The target is a cyclic nucleotide-binding domain-containing protein from unclassified Betaproteobacteria.

Target sequence: MLAALAKGLGPTNSARYEKGKTIMTEGQAGAMMYVVLEGRVAVSIQGKVVERVGPGGVLGEMALIDQSPRAATALAETDSVLLTLNRGVFLQLVKTQPEFGVALLAATAERVRFMASR

Starting minibinder: SNPVIEAYMEKFDRGKEEVYRELDEYERELEEEEEEDEEDEEEVEEIERQLALVERLRRNTKIWDRLFKKARAEVLNQ

All structures and binding effects here were computed rather than measured, and would need checking by experiment.

## Design 1: V19→L, Y26→N, N60→Y

Given V19→L, Y26→N and N60→Y, the model expected much weaker binding than for the starting binder. On binder helix 1, V19 had rested against target L105, T108 and A109, and Y26 against target M115 and A116. N60, on helix 2, had met target I65. The variant could not be placed reliably, so crowding and lost aromatic packing were only possible explanations. The start remained the running best.

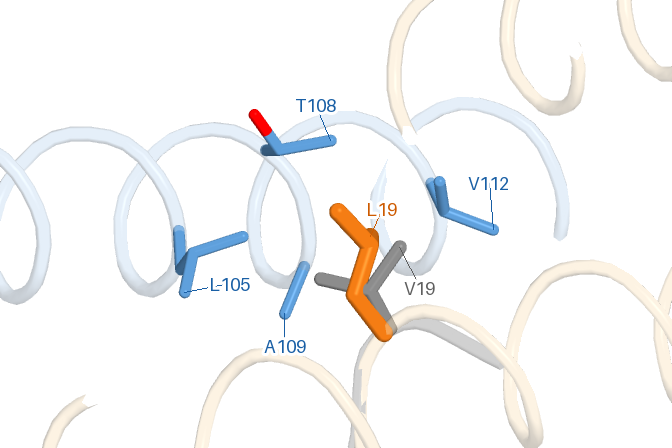
V19→L overlaid on the earlier pose, with the old side chain gray, the new one orange, and target L105, T108, A109 and V112 blue. The close-ups each come from a single predicted structure, whose polar contacts are dashed; the discussion ignores those that don't recur across predictions.

## Design 2: K11→L

Against the target, the K11→L form was predicted to perform on a par with the running best. Lysine and leucine both leaned on target V102 from helix 1, suggesting that lysine's hydrocarbon stem already supplied the useful contact. K11 stayed.

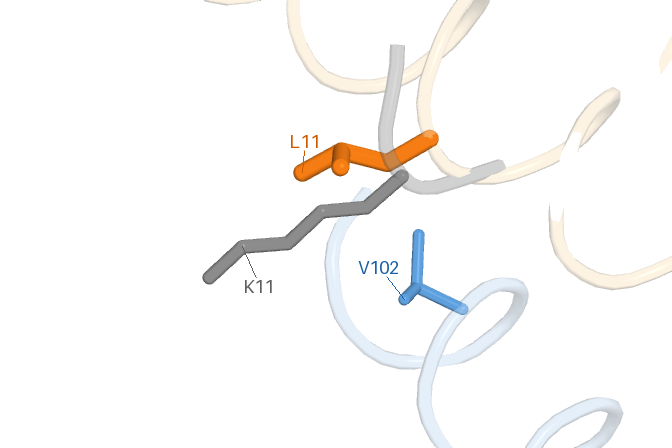
K11→L beside target V102.

## Design 3: E22→F

Following E22→F, the binder was predicted to bind far more weakly. E22, on helix 1, had lain against target V112 and R113 and formed a salt bridge with that arginine. Phenylalanine cannot supply the negative charge, a likely cost, though no dependable pose emerged to show it. The replacement was dropped.

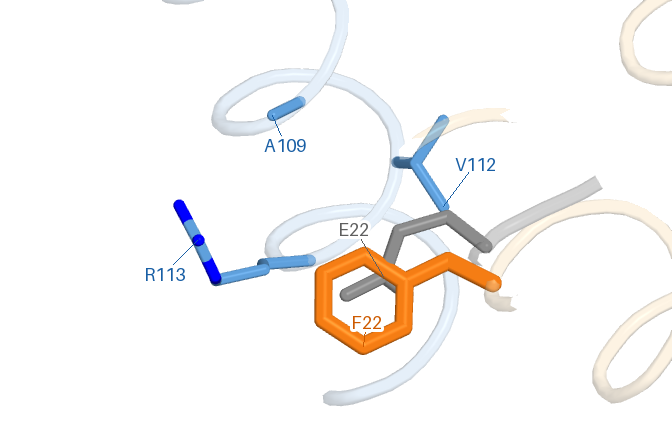
E22→F near target A109, V112 and R113.

## Design 4: E22→I

With E22→I, expected binding was diminished, and glutamate was again retained. The pose was uncertain here too. Isoleucine cost less than phenylalanine, perhaps because it is smaller, but neither can pair with the charge of target R113.

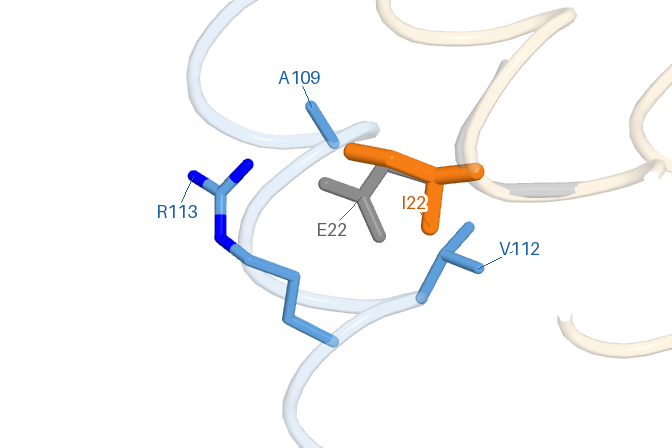
E22→I overlaid on the earlier pose, near target A109, V112 and R113.

## Design 5: L67→E

The L67→E form performed about as well as the running best in the model. On helix 2, leucine had only grazed target R87, F90 and L91, and glutamate similarly brushed target L91 and V94. Such a peripheral position probably had room for a charge. Binder R56 gained a hydrogen bond to target S68 without evident benefit, and L67 stayed.

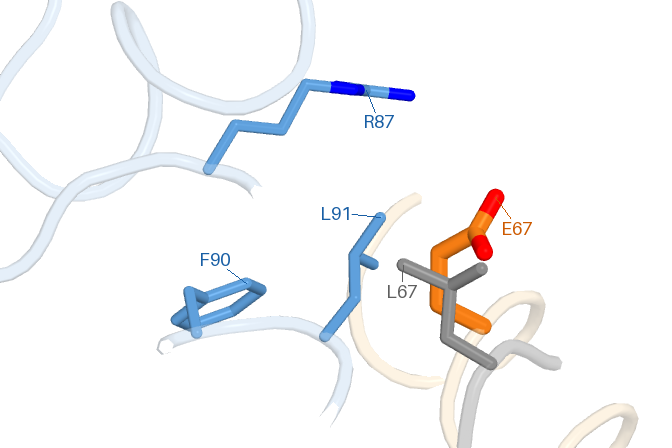
L67→E beside target R87, F90 and L91.

## Design 6: K16→T

After K16→T, the binder was predicted to bind much more strongly, and it became the running best. Both side chains, on helix 1, made only glancing contact with target L105, while nearby binder F12 picked up packing against target V102. These small changes did not really explain so large a gain.

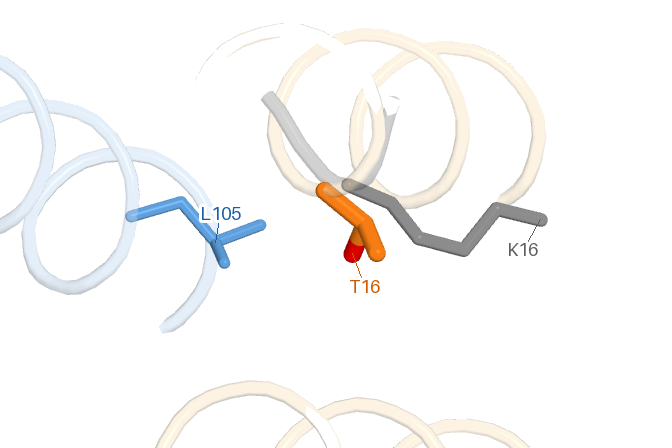
K16→T next to target L105.

## Design 7: E22→V, N60→Y, A71→D

Given E22→V, N60→Y and A71→D, the model expected greatly diminished binding, and none was kept. Binder E22 had paired with target R113, N60 had touched target E61, and A71 on helix 2 had sat against target V94 and K95. There was no trustworthy new pose. The missing salt bridge fitted the earlier E22 results, but tyrosine's bulk or a charge beside target V94 could also have hurt.

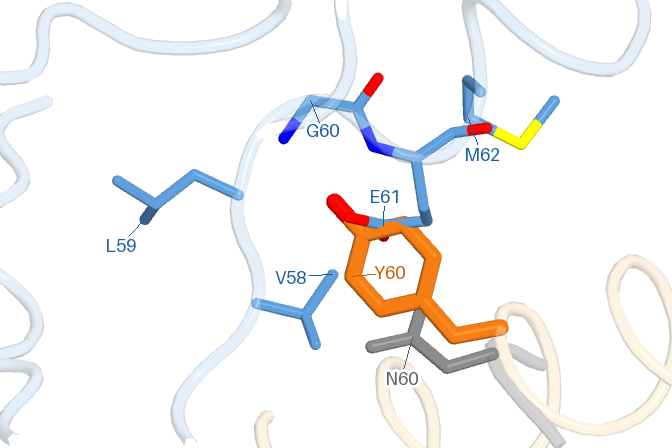
N60→Y overlaid on the earlier pose, near target V58, E61 and M62.

## Design 8: F12→M

The F12→M form was predicted to perform far worse than the running best. From helix 1, the ring had covered target V94, P98, G101 and V102, whereas methionine reached G101, V102 and L105. Binder Y8 also lost contact with target E99, and binder W64 with target F90. The rigid ring may have helped seat both helices in a way a flexible chain could not, and it was retained.

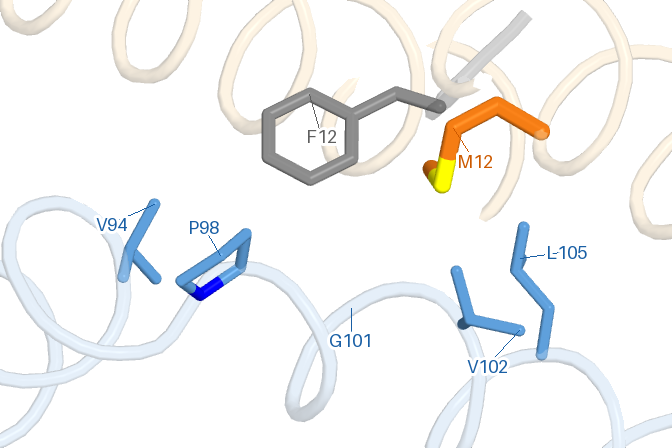
F12→M among target V94, P98, G101, V102 and L105.

## Design 9: W64→F

Following W64→F, modelled binding was stronger, and the replacement joined K16→T in the running best. Tryptophan, on helix 2, had contacted target V58, F90 and L104. Phenylalanine nestled among target I65, F90, V94, G101, L104 and L105. Binder R56 also gained packing with target M62, a salt bridge to D66 and a hydrogen bond to the P69 backbone. The smaller ring plausibly fitted this hydrophobic pocket better and let the helix settle.

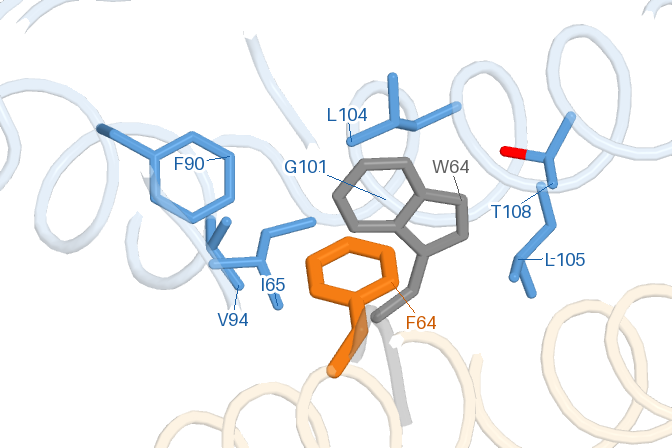
W64→F among target I65, F90, V94, G101, L104 and L105.

## Design 10: Y8→L, L23→E, R72→F

With Y8→L, L23→E and R72→F, expected binding fell sharply, and the set was discarded. On helix 1, Y8 had covered target P98 and E99, and L23 had met target V112. On helix 2, R72 had hydrogen-bonded to the backbone of target V94 and K95, which a phenylalanine side chain cannot do. Putting a charge against V112 could also have been costly, but the pose was unresolved and no single cause could be isolated.

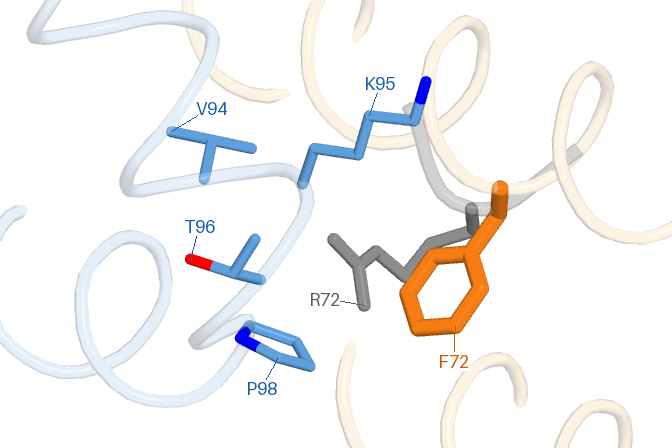
R72→F near target V94, K95, T96 and P98.

## Design 11: F12→L, V19→I, L23→D

The form carrying F12→L, V19→I and L23→D fared far worse than the running best in the prediction and was dropped. The original helix 1 residues had formed a nonpolar strip along the target, from G101 and V102 past L105 and A109 to V112. The model found no convincing placement for the variant. Losing the F12 ring had already hurt once, and aspartate probably suited target V112 poorly.

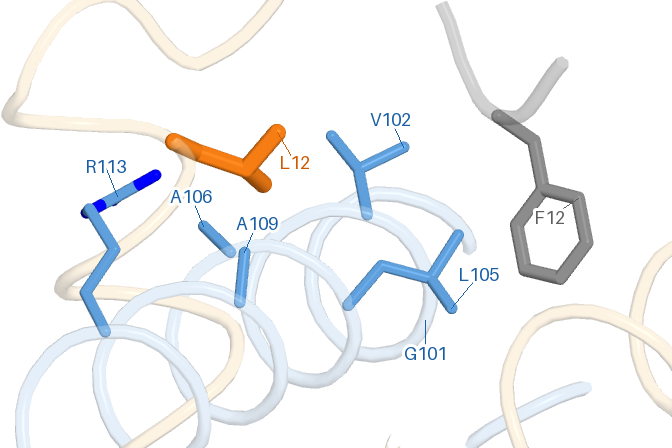
F12→L overlaid on the earlier pose, near target G101, V102 and L105.

## Design 12: F68→Y

After F68→Y, the binder was predicted to bind about as strongly as before. Both rings, on helix 2, lay against target V94, P98 and G101, and tyrosine added a hydrogen bond to the P98 backbone. That bond may only have repaid the cost of stripping water from the hydroxyl. F68 stayed.

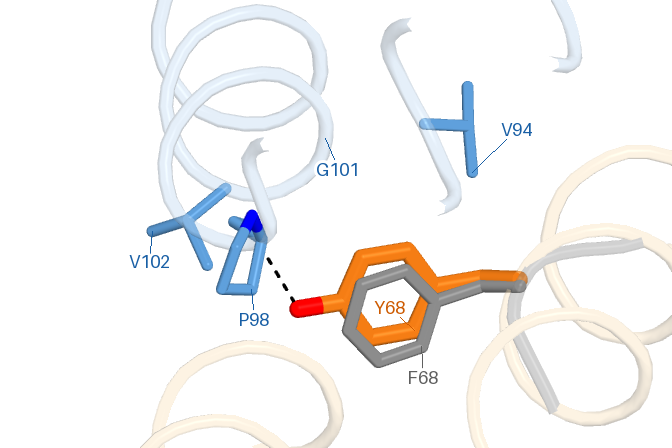
F68→Y beside target V94, P98, G101 and V102.

## Design 13: E22→W, F64→K, F68→M

Given E22→W, F64→K and F68→M, the model expected much poorer binding, so the running best stood. Together they removed the charge paired with target R113, the ring in the pocket around target F90 and L104, and the ring over target P98. Burying lysine in that pocket would probably be expensive, though the variant had no reliable pose and any of the replacements could have contributed.

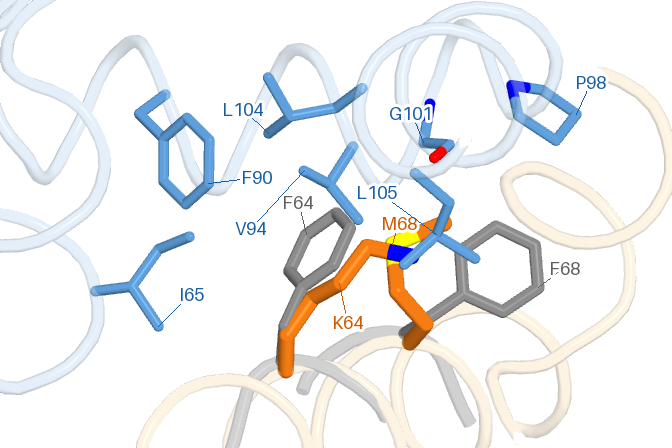
F64→K and F68→M overlaid on the earlier pose, near target I65, F90, V94, P98 and L104.

## Design 14: E46→D, R49→K, L67→Y

The E46→D, R49→K and L67→Y form was computed to be level with the running best and was not adopted. Along helix 2, D46 lost a faint contact with target K48, while K49 still touched target Q46 but lacked arginine's hydrogen bond. Y67 kept leucine's contact with target L91, reached I65, and hydrogen-bonded to target R87 and the I65 backbone. Gains and losses may have cancelled, or these edge positions may have mattered little.

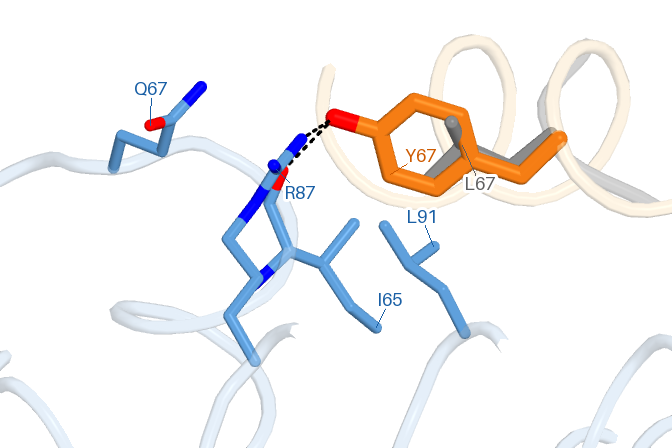
L67→Y near target I65, Q67, R87 and L91.

## Design 15: E18→Q, R56→E, F64→Y

Following E18→Q, R56→E and F64→Y, predicted binding was far weaker, and none was carried forward. On helix 1, Q18 lost glutamate's salt bridge to target R113. E56 gave up arginine's links to target D66 and P69 and only skimmed M62. Y64 met target E61, I65 and L104 but no longer F90, V94, G101 or L105. Contacts shifted elsewhere too, with binder N60 hydrogen-bonding to target E61 instead of M62. Lost charge pairs and a hydroxyl in a greasy pocket were both plausible causes.

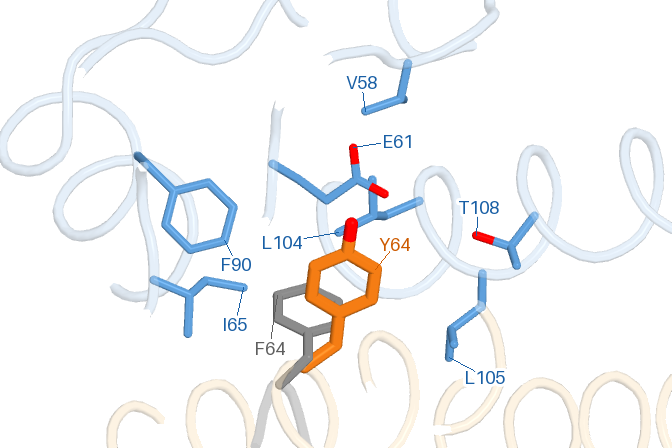
F64→Y among target E61, I65, F90, L104 and L105.

## Design 16: L23→N, N60→W, E74→I

With L23→N, N60→W and E74→I, the model expected a large loss of binding, and the set was rejected. Binder L23 had covered target V112, and E74 on helix 2 had scarcely reached target K95. Binder N60 had fitted against target M62 and I65, hydrogen-bonding to D66 and the M62 backbone. With the new pose undetermined, crowding by tryptophan and lost nonpolar contact at position 23 remained inferences.

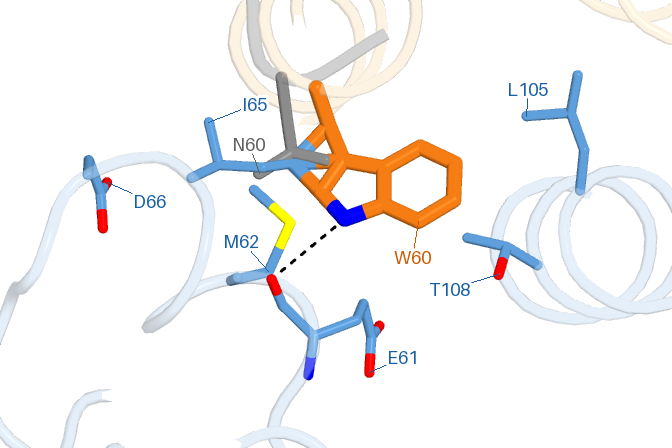
N60→W near target E61, M62, I65 and D66.

## Design 17: L57→M, N60→V, L67→I

The L57→M, N60→V and L67→I form was predicted to outperform the running best, and all three helix 2 replacements were kept. M57 preserved leucine's contacts with target M62 and M115 and extended to V112. V60 gave up asparagine's hydrogen bonds and sat against target M62, I65 and D66. I67 met target L91 as leucine had, and binder R59 gained a salt bridge to target D66. Better nonpolar fit and the new charge pair may have helped, but no replacement could be credited alone.

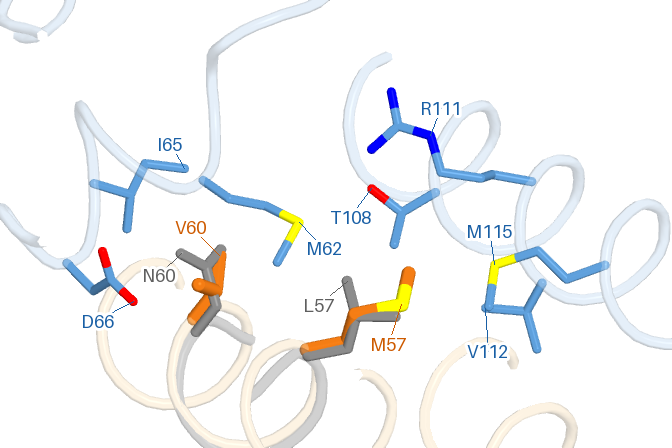
L57→M and N60→V near target M62, I65, D66, V112 and M115.

## What the predictions favored

The overall best design carried K16→T, L57→M, N60→V, W64→F and L67→I. It had a confidently modelled interface and was predicted to bind far better than the start.

Final sequence: SNPVIEAYMEKFDRGTEEVYRELDEYERELEEEEEEDEEDEEEVEEIERQLALVERMRRVTKIFDRIFKKARAEVLNQ

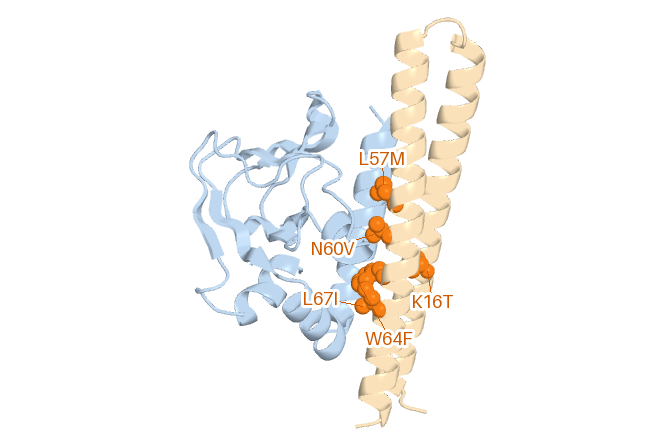
The final complex, with the target pale blue, the binder pale orange, and side chains that differ from the start as orange spheres.

The predictions favored a snug hydrophobic core with charge pairs around it. In the binder's core, phenylalanine beat methionine at 12 and tryptophan at 64, while 68 accepted phenylalanine or tyrosine. Threonine was strongly preferred to lysine at 16, for unclear reasons. Glutamate at 22, facing target R113, was preferred to each hydrophobic alternative tried.

Evidence from combined replacements was less direct. It favored keeping binder V19, L23 and Y26 along the target helix from L105 to A116, with M57 and a compact V60 near target M62. It also supported binder E18 opposite target R113, R56 opposite target D66, and R72 at the backbone of target V94 and K95. Binder positions 11 and 67 were tolerant, and extra hydrogen bonds did not reliably help. The changes to avoid, by these predictions, were removing the ring at 12 or the acid at 22 and, more tentatively, putting polar groups at 23 or 64 or large aromatics at 60.